Interviewer: The target is a putative lipoprotein from Geobacteraceae: MKKSALLMMLFLALATACSSGEDKSKELFQTAQLEENQNNIEHAKQLYKEIVTKYPKSKLAKQAQERLDSL

The starting nanobody, numbered sequentially along its chain, is: QVQLVESGGGLVQAGGSLRLSCAASGITSSINRMGWYRQAPGKERELVAGINVRDGSTYYADSVKGRFTISRDNAKNTVYLQMNSLKPEDTAVYYCAALILGDEPKTYWGQGTQVTVSS

Structure prediction before any mutation:
């Protein structure tokens, strides 16, 4: 019981910590893609730049930079 | 599904003010952002203002900064656009939009409300 509860709490804490930066960068990236598809390029650029500057270690940071360079 | 109902449009003299409202209903728990877009005759639809419903951060097109204010009701899922110092070039159909993120990202649109600014 206690070991299982401790493991579940540790697993939950790890999942939360790992997901906060990646979740935020994913939300920004998806928003930027929707804006880009709707031809709102200046807002899309701002969102991609936010990923690169605030979440540079995110899996999406390189992709965000590539979109930013092509716009 | 999400349904969006706009209200508050109309005819106003240049320099005047209008307040647009947009209420979202349906399956609204996945809404990440809400915003206002506008489309003038012969032009593309453009983003005017947006708000992140989770943290309250806002965006404004340069053409409306300092004149328009987007805000959100405490009850949530309702956003407003306060439009001050209106100009004839603000004449357009104004659309509310809700951006849903997650596994199937998409944008939901209202039917639009006409804003006409006479000189």
């Amino acid at each position: 019981m206690k070991k299982s509860a401790l493991l579940m709490m540790l697993f939950l804490a790890l999942a939360t910590a790992c997901s906060s930066g990646e979740d935020k960068s994913k939300e920004l990236f998806q928003t930027a893609q929707l804006e880009e598809n709707q031809n709102n390029i200046e807002h899309a650029k701002q969102l991609y730049k936010e990923i690169v500057t605030k979440y540079p270690k995110s899996k999406l940071a390189k992709q965000a930079q590539e979109r930013l360079d092509s716009l | 599904q999400v349904q969006l109902v706009e209200s508050g449009g109309g005819l106003v003299q240049a320099g005047g003010s209008l307040r647009l409202s947009c209420a979202a209903s349906g399956i609204t728990s996945s809404i990440n952002r809400m915003g206002w877009y506008r489309q003038a005759p012969g032009k593309e639809r453009e983003l005017v203002a947006g708000i992140n419903v989770r943290d309250g951060s806002t965006y404004y097109a340069d053409s409306v900064k300092g004149r328009f204010t987007i805000s959100r009701d405490n009850a949530k899922n309702t956003v407003y656009l306060q439009m001050n110092s209106l100009k004839p070039e603000d004449t357009a159909v104004y659309y509310c939009a809700a951006l849903i993120l997650g596994d199937e990202p998409k944008t939901y649109w209202g039917q639009g409300t006409q804003v006409t600014v006479s000189s």

Designer: None of these binders has been made or tested, so all structures and binding effects are predictions.

Interviewer: Binder R33 in CDR1 rests on target T31, and L99 in CDR3 on target L34. How does R33Y/L99P change affinity?

Designer: It probably lowers it, and no reliable pose emerges. Proline may distort CDR3, but either mutation could be responsible.

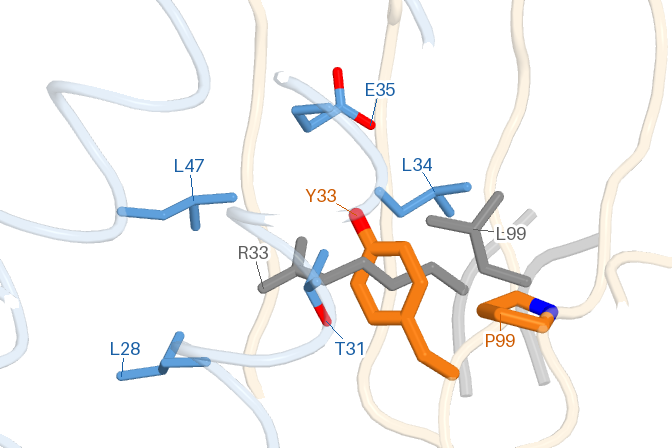
R33Y/L99P, with old side chains gray, new ones orange, and target residues including T31 and L34 blue. The close-ups each come from a single predicted structure, whose polar contacts are dashed; the discussion ignores those that don't recur across predictions.

Interviewer: CDR3's P105 lies against target Q30 and L34. Can I order P105Q without losing binding?

Designer: No, binding likely drops. The pose is uncertain, but proline's compact, rigid ring may suit this helix surface.

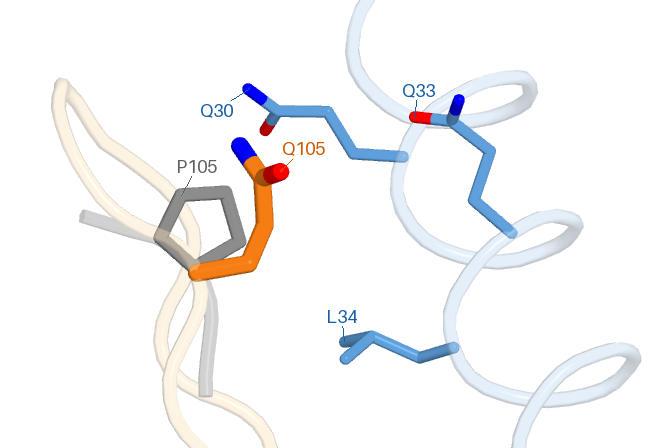
P105Q overlaid on the earlier pose, with target Q30, Q33 and L34.

Interviewer: CDR2's R54 grazes target E27, and CDR3's K106 grazes target L34. Does R54D/K106H sacrifice binding strength?

Designer: Yes, predicted strength falls, with no dependable pose. Aspartate might repel E27, though its effect isn't isolated.

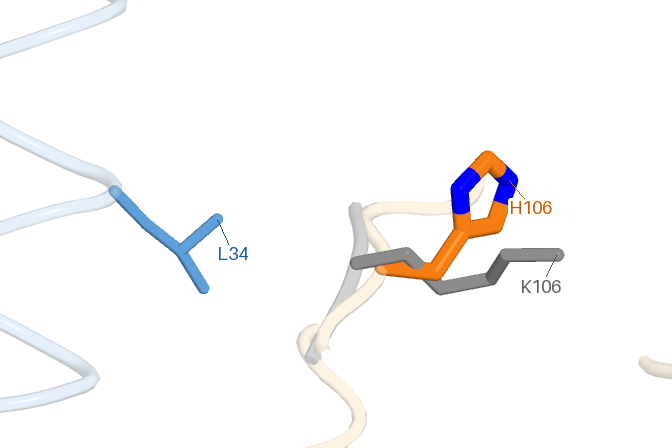
K106H overlaid on the earlier pose, with target L34.

Interviewer: CDR2's Y59 meets target H43 and Q46, while CDR3's L101 meets target E27 and Q30. Should I expect Y59W/L101R to leave binding intact?

Designer: Expect a change for the worse. Both replacements are larger and might crowd the interface, but their placement is unresolved.

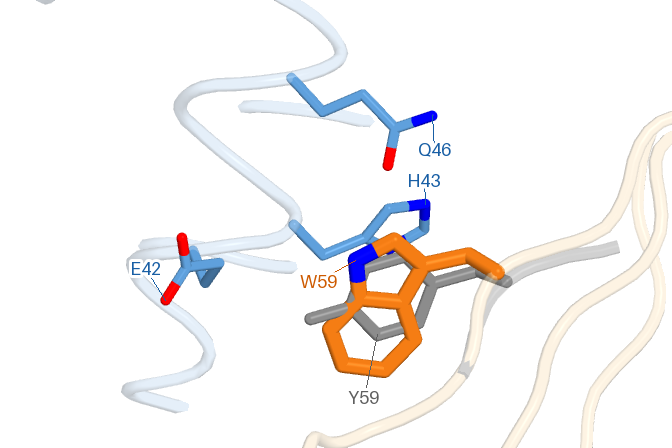
Y59W with target E42, H43 and Q46.

Interviewer: At those same contacts, does Y59L/L101Y weaken or strengthen the grip?

Designer: It likely weakens it. Without a trustworthy pose, I can't tell whether removing one aromatic ring or adding the other matters more.

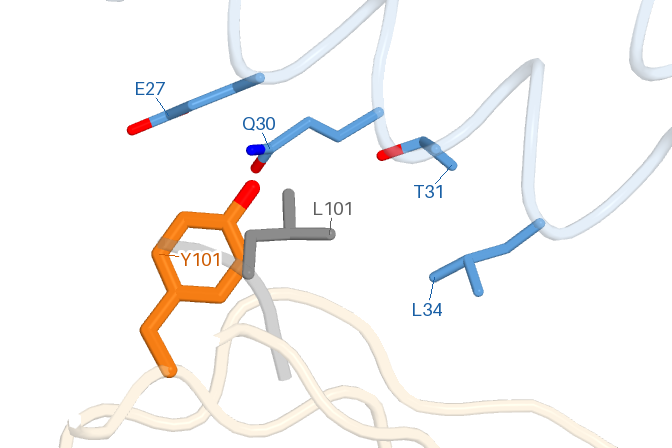
L101Y overlaid on the earlier pose, with target E27 and Q30.

Interviewer: L101H/P105L replaces two binder residues touching target Q30. How does affinity change?

Designer: It probably falls. The contacts are uncertain, though another loss on replacing P105 hints that the loop's shape matters.

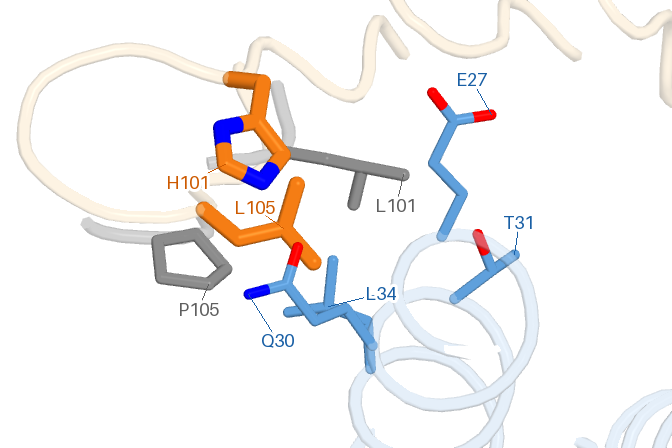
L101H/P105L overlaid on the earlier pose, with target E27, Q30 and L34.

Interviewer: L99M/L101R replaces the leucines against target L34, E27 and Q30. Can I order it without risking binding?

Designer: No, binding likely drops sharply, and no convincing pose appears. Both mutants containing L101R fare worse, which casts suspicion on that long, charged side chain without isolating it.

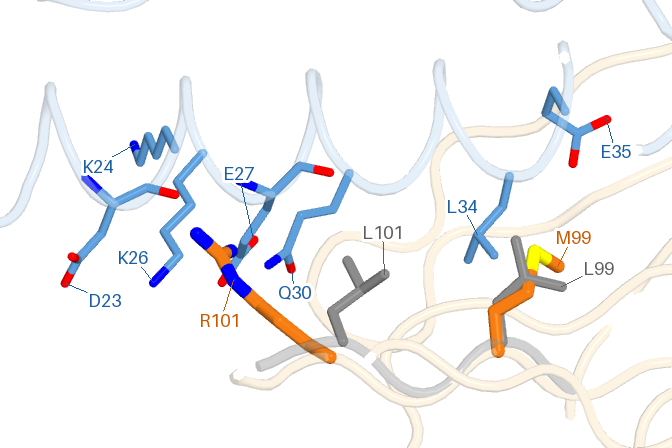
L99M/L101R overlaid on the earlier pose, with target E27, Q30 and L34.

Interviewer: CDR3's T107 hydrogen-bonds to target Q38, along the helix from where binder P105 sits. Does P105H/T107F sacrifice strength?

Designer: Yes, a loss is predicted, so the starting design remains the running best. The geometry is unclear, but phenylalanine cannot supply threonine's hydroxyl.

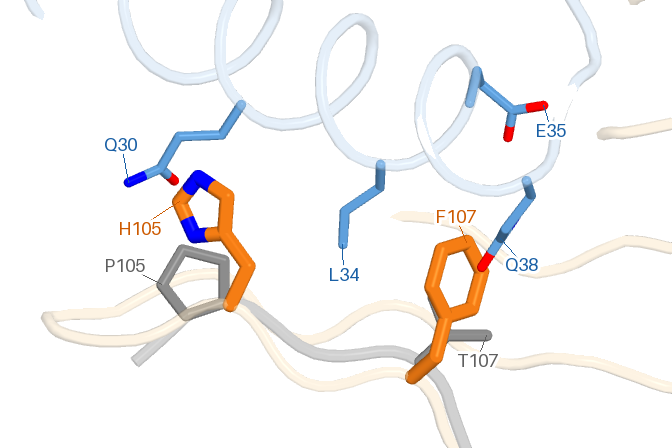
P105H/T107F overlaid on the earlier pose, with target Q30, L34 and Q38.

Interviewer: R33Y/L99M alters the contacts with target T31 and L34. Should binding stay intact or change?

Designer: It should change for the better, making this the running best. Binder Y33 keeps target T31 and adds packing and a hydrogen bond with H43. Binder M99 spans target T31, L34 and E35. Comparison with R33Y/L99P favors flexible methionine over proline, but the gain over the start belongs to the pair.

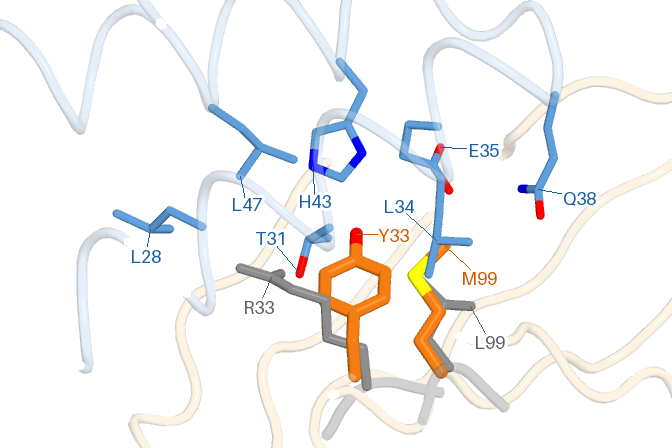
R33Y/L99M with target T31, L34, E35 and H43.

Interviewer: CDR1's N32 brushes target E27, and binder L101 touches E27 and Q30. Does N32V/L101V weaken or strengthen the grip?

Designer: It likely strengthens it, and both mutations carry forward. V32 settles against target E27, while V101 keeps leucine's partners. Compact side chains may fit better here, although binder M99 loses target T31 and binder D55 approaches the similarly charged target E50.

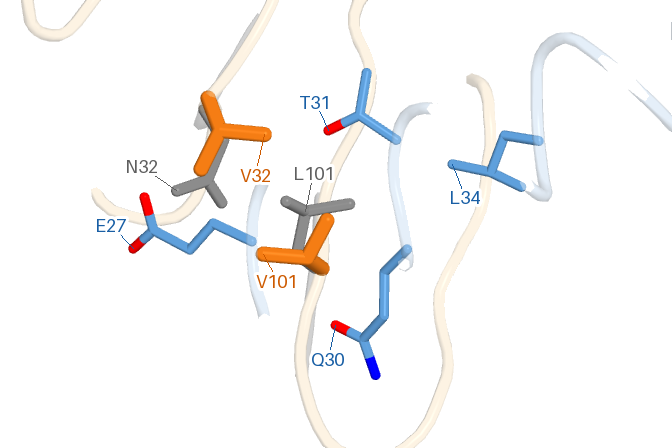
N32V/L101V with target E27 and Q30.

Interviewer: Binder K106 only skims target L34. How does K106R change affinity?

Designer: It probably leaves it unchanged, so lysine stays. Arginine keeps the same charge and marginal contact.

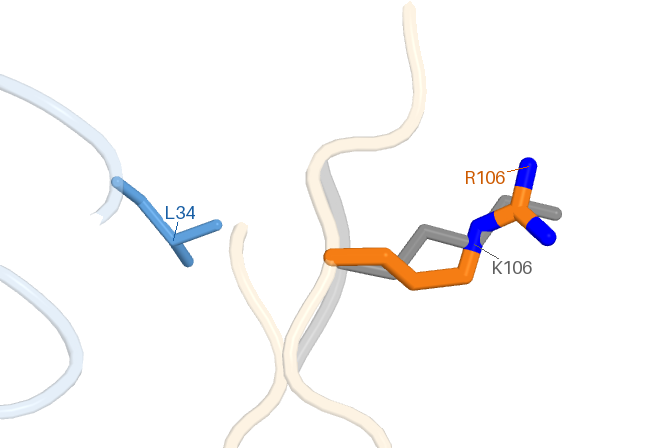
K106R with target L34.

Interviewer: Y59R/K106R also replaces the tyrosine against target H43 and Q46. Can I order that without worry?

Designer: No, binding likely drops steeply. R59 contacts and hydrogen-bonds to target Q46 but loses H43, and binder L47 loses its packing against target N40. Since K106R alone looks neutral, Y59R is the likely cause, perhaps because H43 favors an aromatic neighbor.

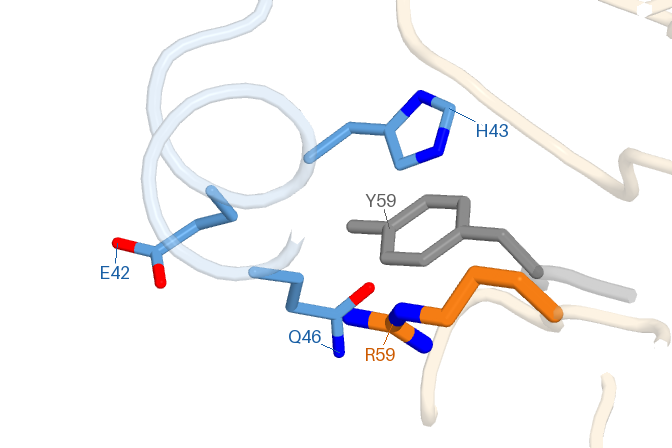
Y59R with target E42, H43 and Q46.

Interviewer: CDR2's N52 hardly reaches target L28. Does N52R sacrifice strength?

Designer: No, predicted strength improves, and this becomes the running best. R52 forms a salt bridge with target E50, and binder R54 gains packing against target K24. Arginine's reach and positive charge plausibly suit this acidic spot.

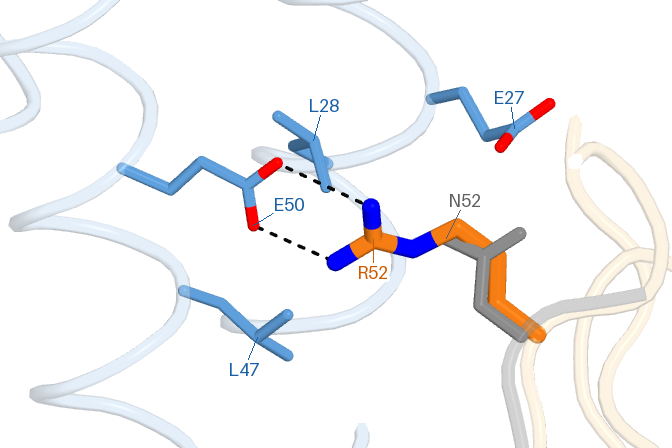
N52R with target L28 and E50.

Interviewer: R52N/T107I replaces that arginine and the threonine bonded to target Q38. Should I expect binding to stay intact?

Designer: Expect a large change for the worse. The salt bridge disappears, as does binder L47's backbone hydrogen bond with target N40. I107 touches target L34 and Q38 but makes no hydrogen bond. The loss seems larger than undoing N52R would explain, suggesting that threonine's hydroxyl matters too.

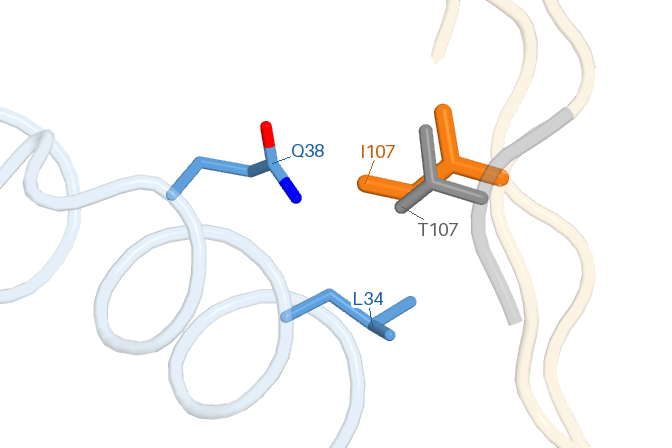
T107I with target L34 and Q38.

Interviewer: Binder V32 now sits against target E27, and V101 against target Q30. Does V32N/V101Q weaken or strengthen the grip?

Designer: It probably weakens it. N32 still touches E27, while Q101 shifts from Q30 to E27. Some contacts appear elsewhere, but binder M99 loses target E35 and binder P105 loses target L34. The valines may seat the loops better than this polar pair.

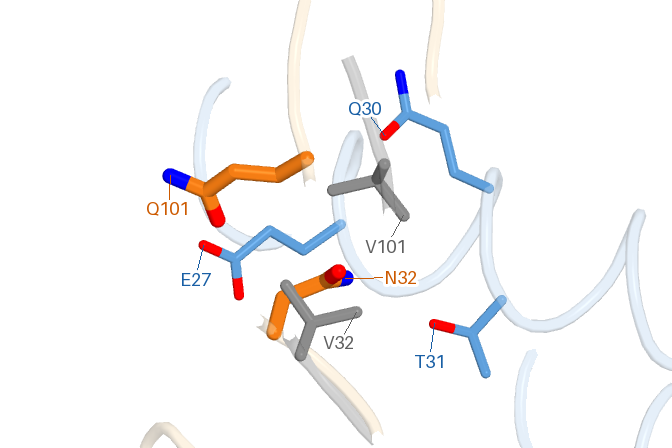
V32N/V101Q with target E27, Q30 and T31.

Interviewer: Binder P105 still rests on target Q30 and L34. How does P105D change affinity?

Designer: It probably lowers it greatly. D105 finds no stable target contact, and other contacts rearrange. A charge likely suits the nonpolar L34 poorly, and the loop may miss proline's rigidity.

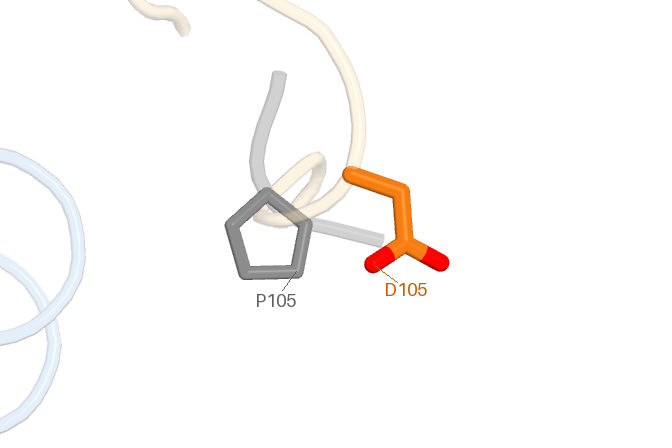
P105D with the old binder overlaid on the new pose and no target residue close enough to draw.

Interviewer: Binder V32 touches target E27, and Y33 touches target T31 and H43. Can I order V32H/Y33W without losing binding?

Designer: Yes, binding should hold steady, though the running best stays as it is. W33 keeps tyrosine's partners, suggesting either ring fits. H32 adds a hydrogen bond to E27, and the contacts don't explain why no gain follows.

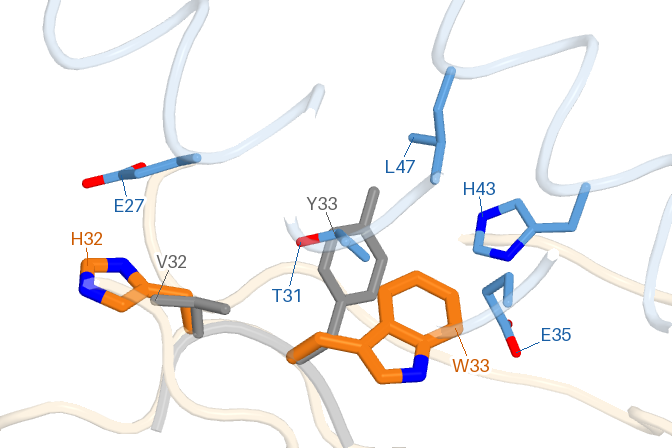
V32H/Y33W with target E27, T31 and H43.

Interviewer: Which design is best overall?

Designer: The one carrying N32V/R33Y/N52R/L99M/L101V, which has a confidently modelled interface and is predicted to bind far better than the start: QVQLVESGGGLVQAGGSLRLSCAASGITSSIVYMGWYRQAPGKERELVAGIRVRDGSTYYADSVKGRFTISRDNAKNTVYLQMNSLKPEDTAVYYCAAMIVGDEPKTYWGQGTQVTVSS

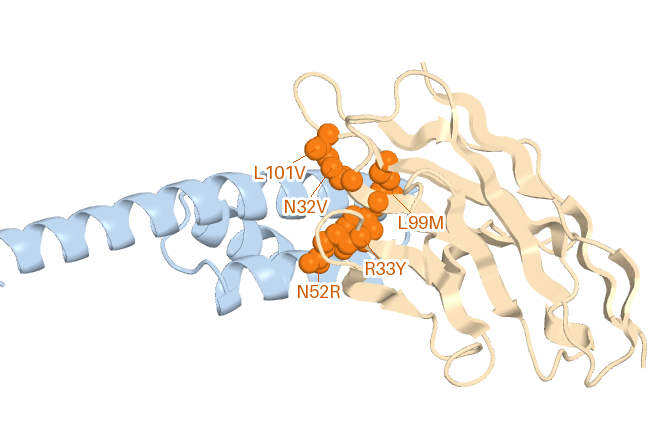
The final complex, with the target pale blue, the binder pale orange and the mutated side chains as orange spheres.

Interviewer: What does this target want from a binder?

Designer: The predictions favor mostly nonpolar packing along the target helix from E27 to E35, supplied by binder V32, M99, V101 and P105. They favor aromatic rings at binder positions 33 and 59 beside target H43, and arginine at 52 to pair with target E50. Of the retained mutations, only N52R shows its benefit alone.

Polar contacts complete the modelled interface. Binder T107 hydrogen-bonds to target Q38, the G102 backbone bonds to target Q30, and R54 forms a salt bridge with target E27. The framework contributes too, with Y37, L47 and W109 meeting target E35, N40 and Q38, respectively.

The predictions argue most clearly against replacing P105 or putting arginine at 59. More tentatively, since the evidence comes from paired mutations, they disfavor proline at 99, large or polar residues at 101, and losing the hydroxyl at 107.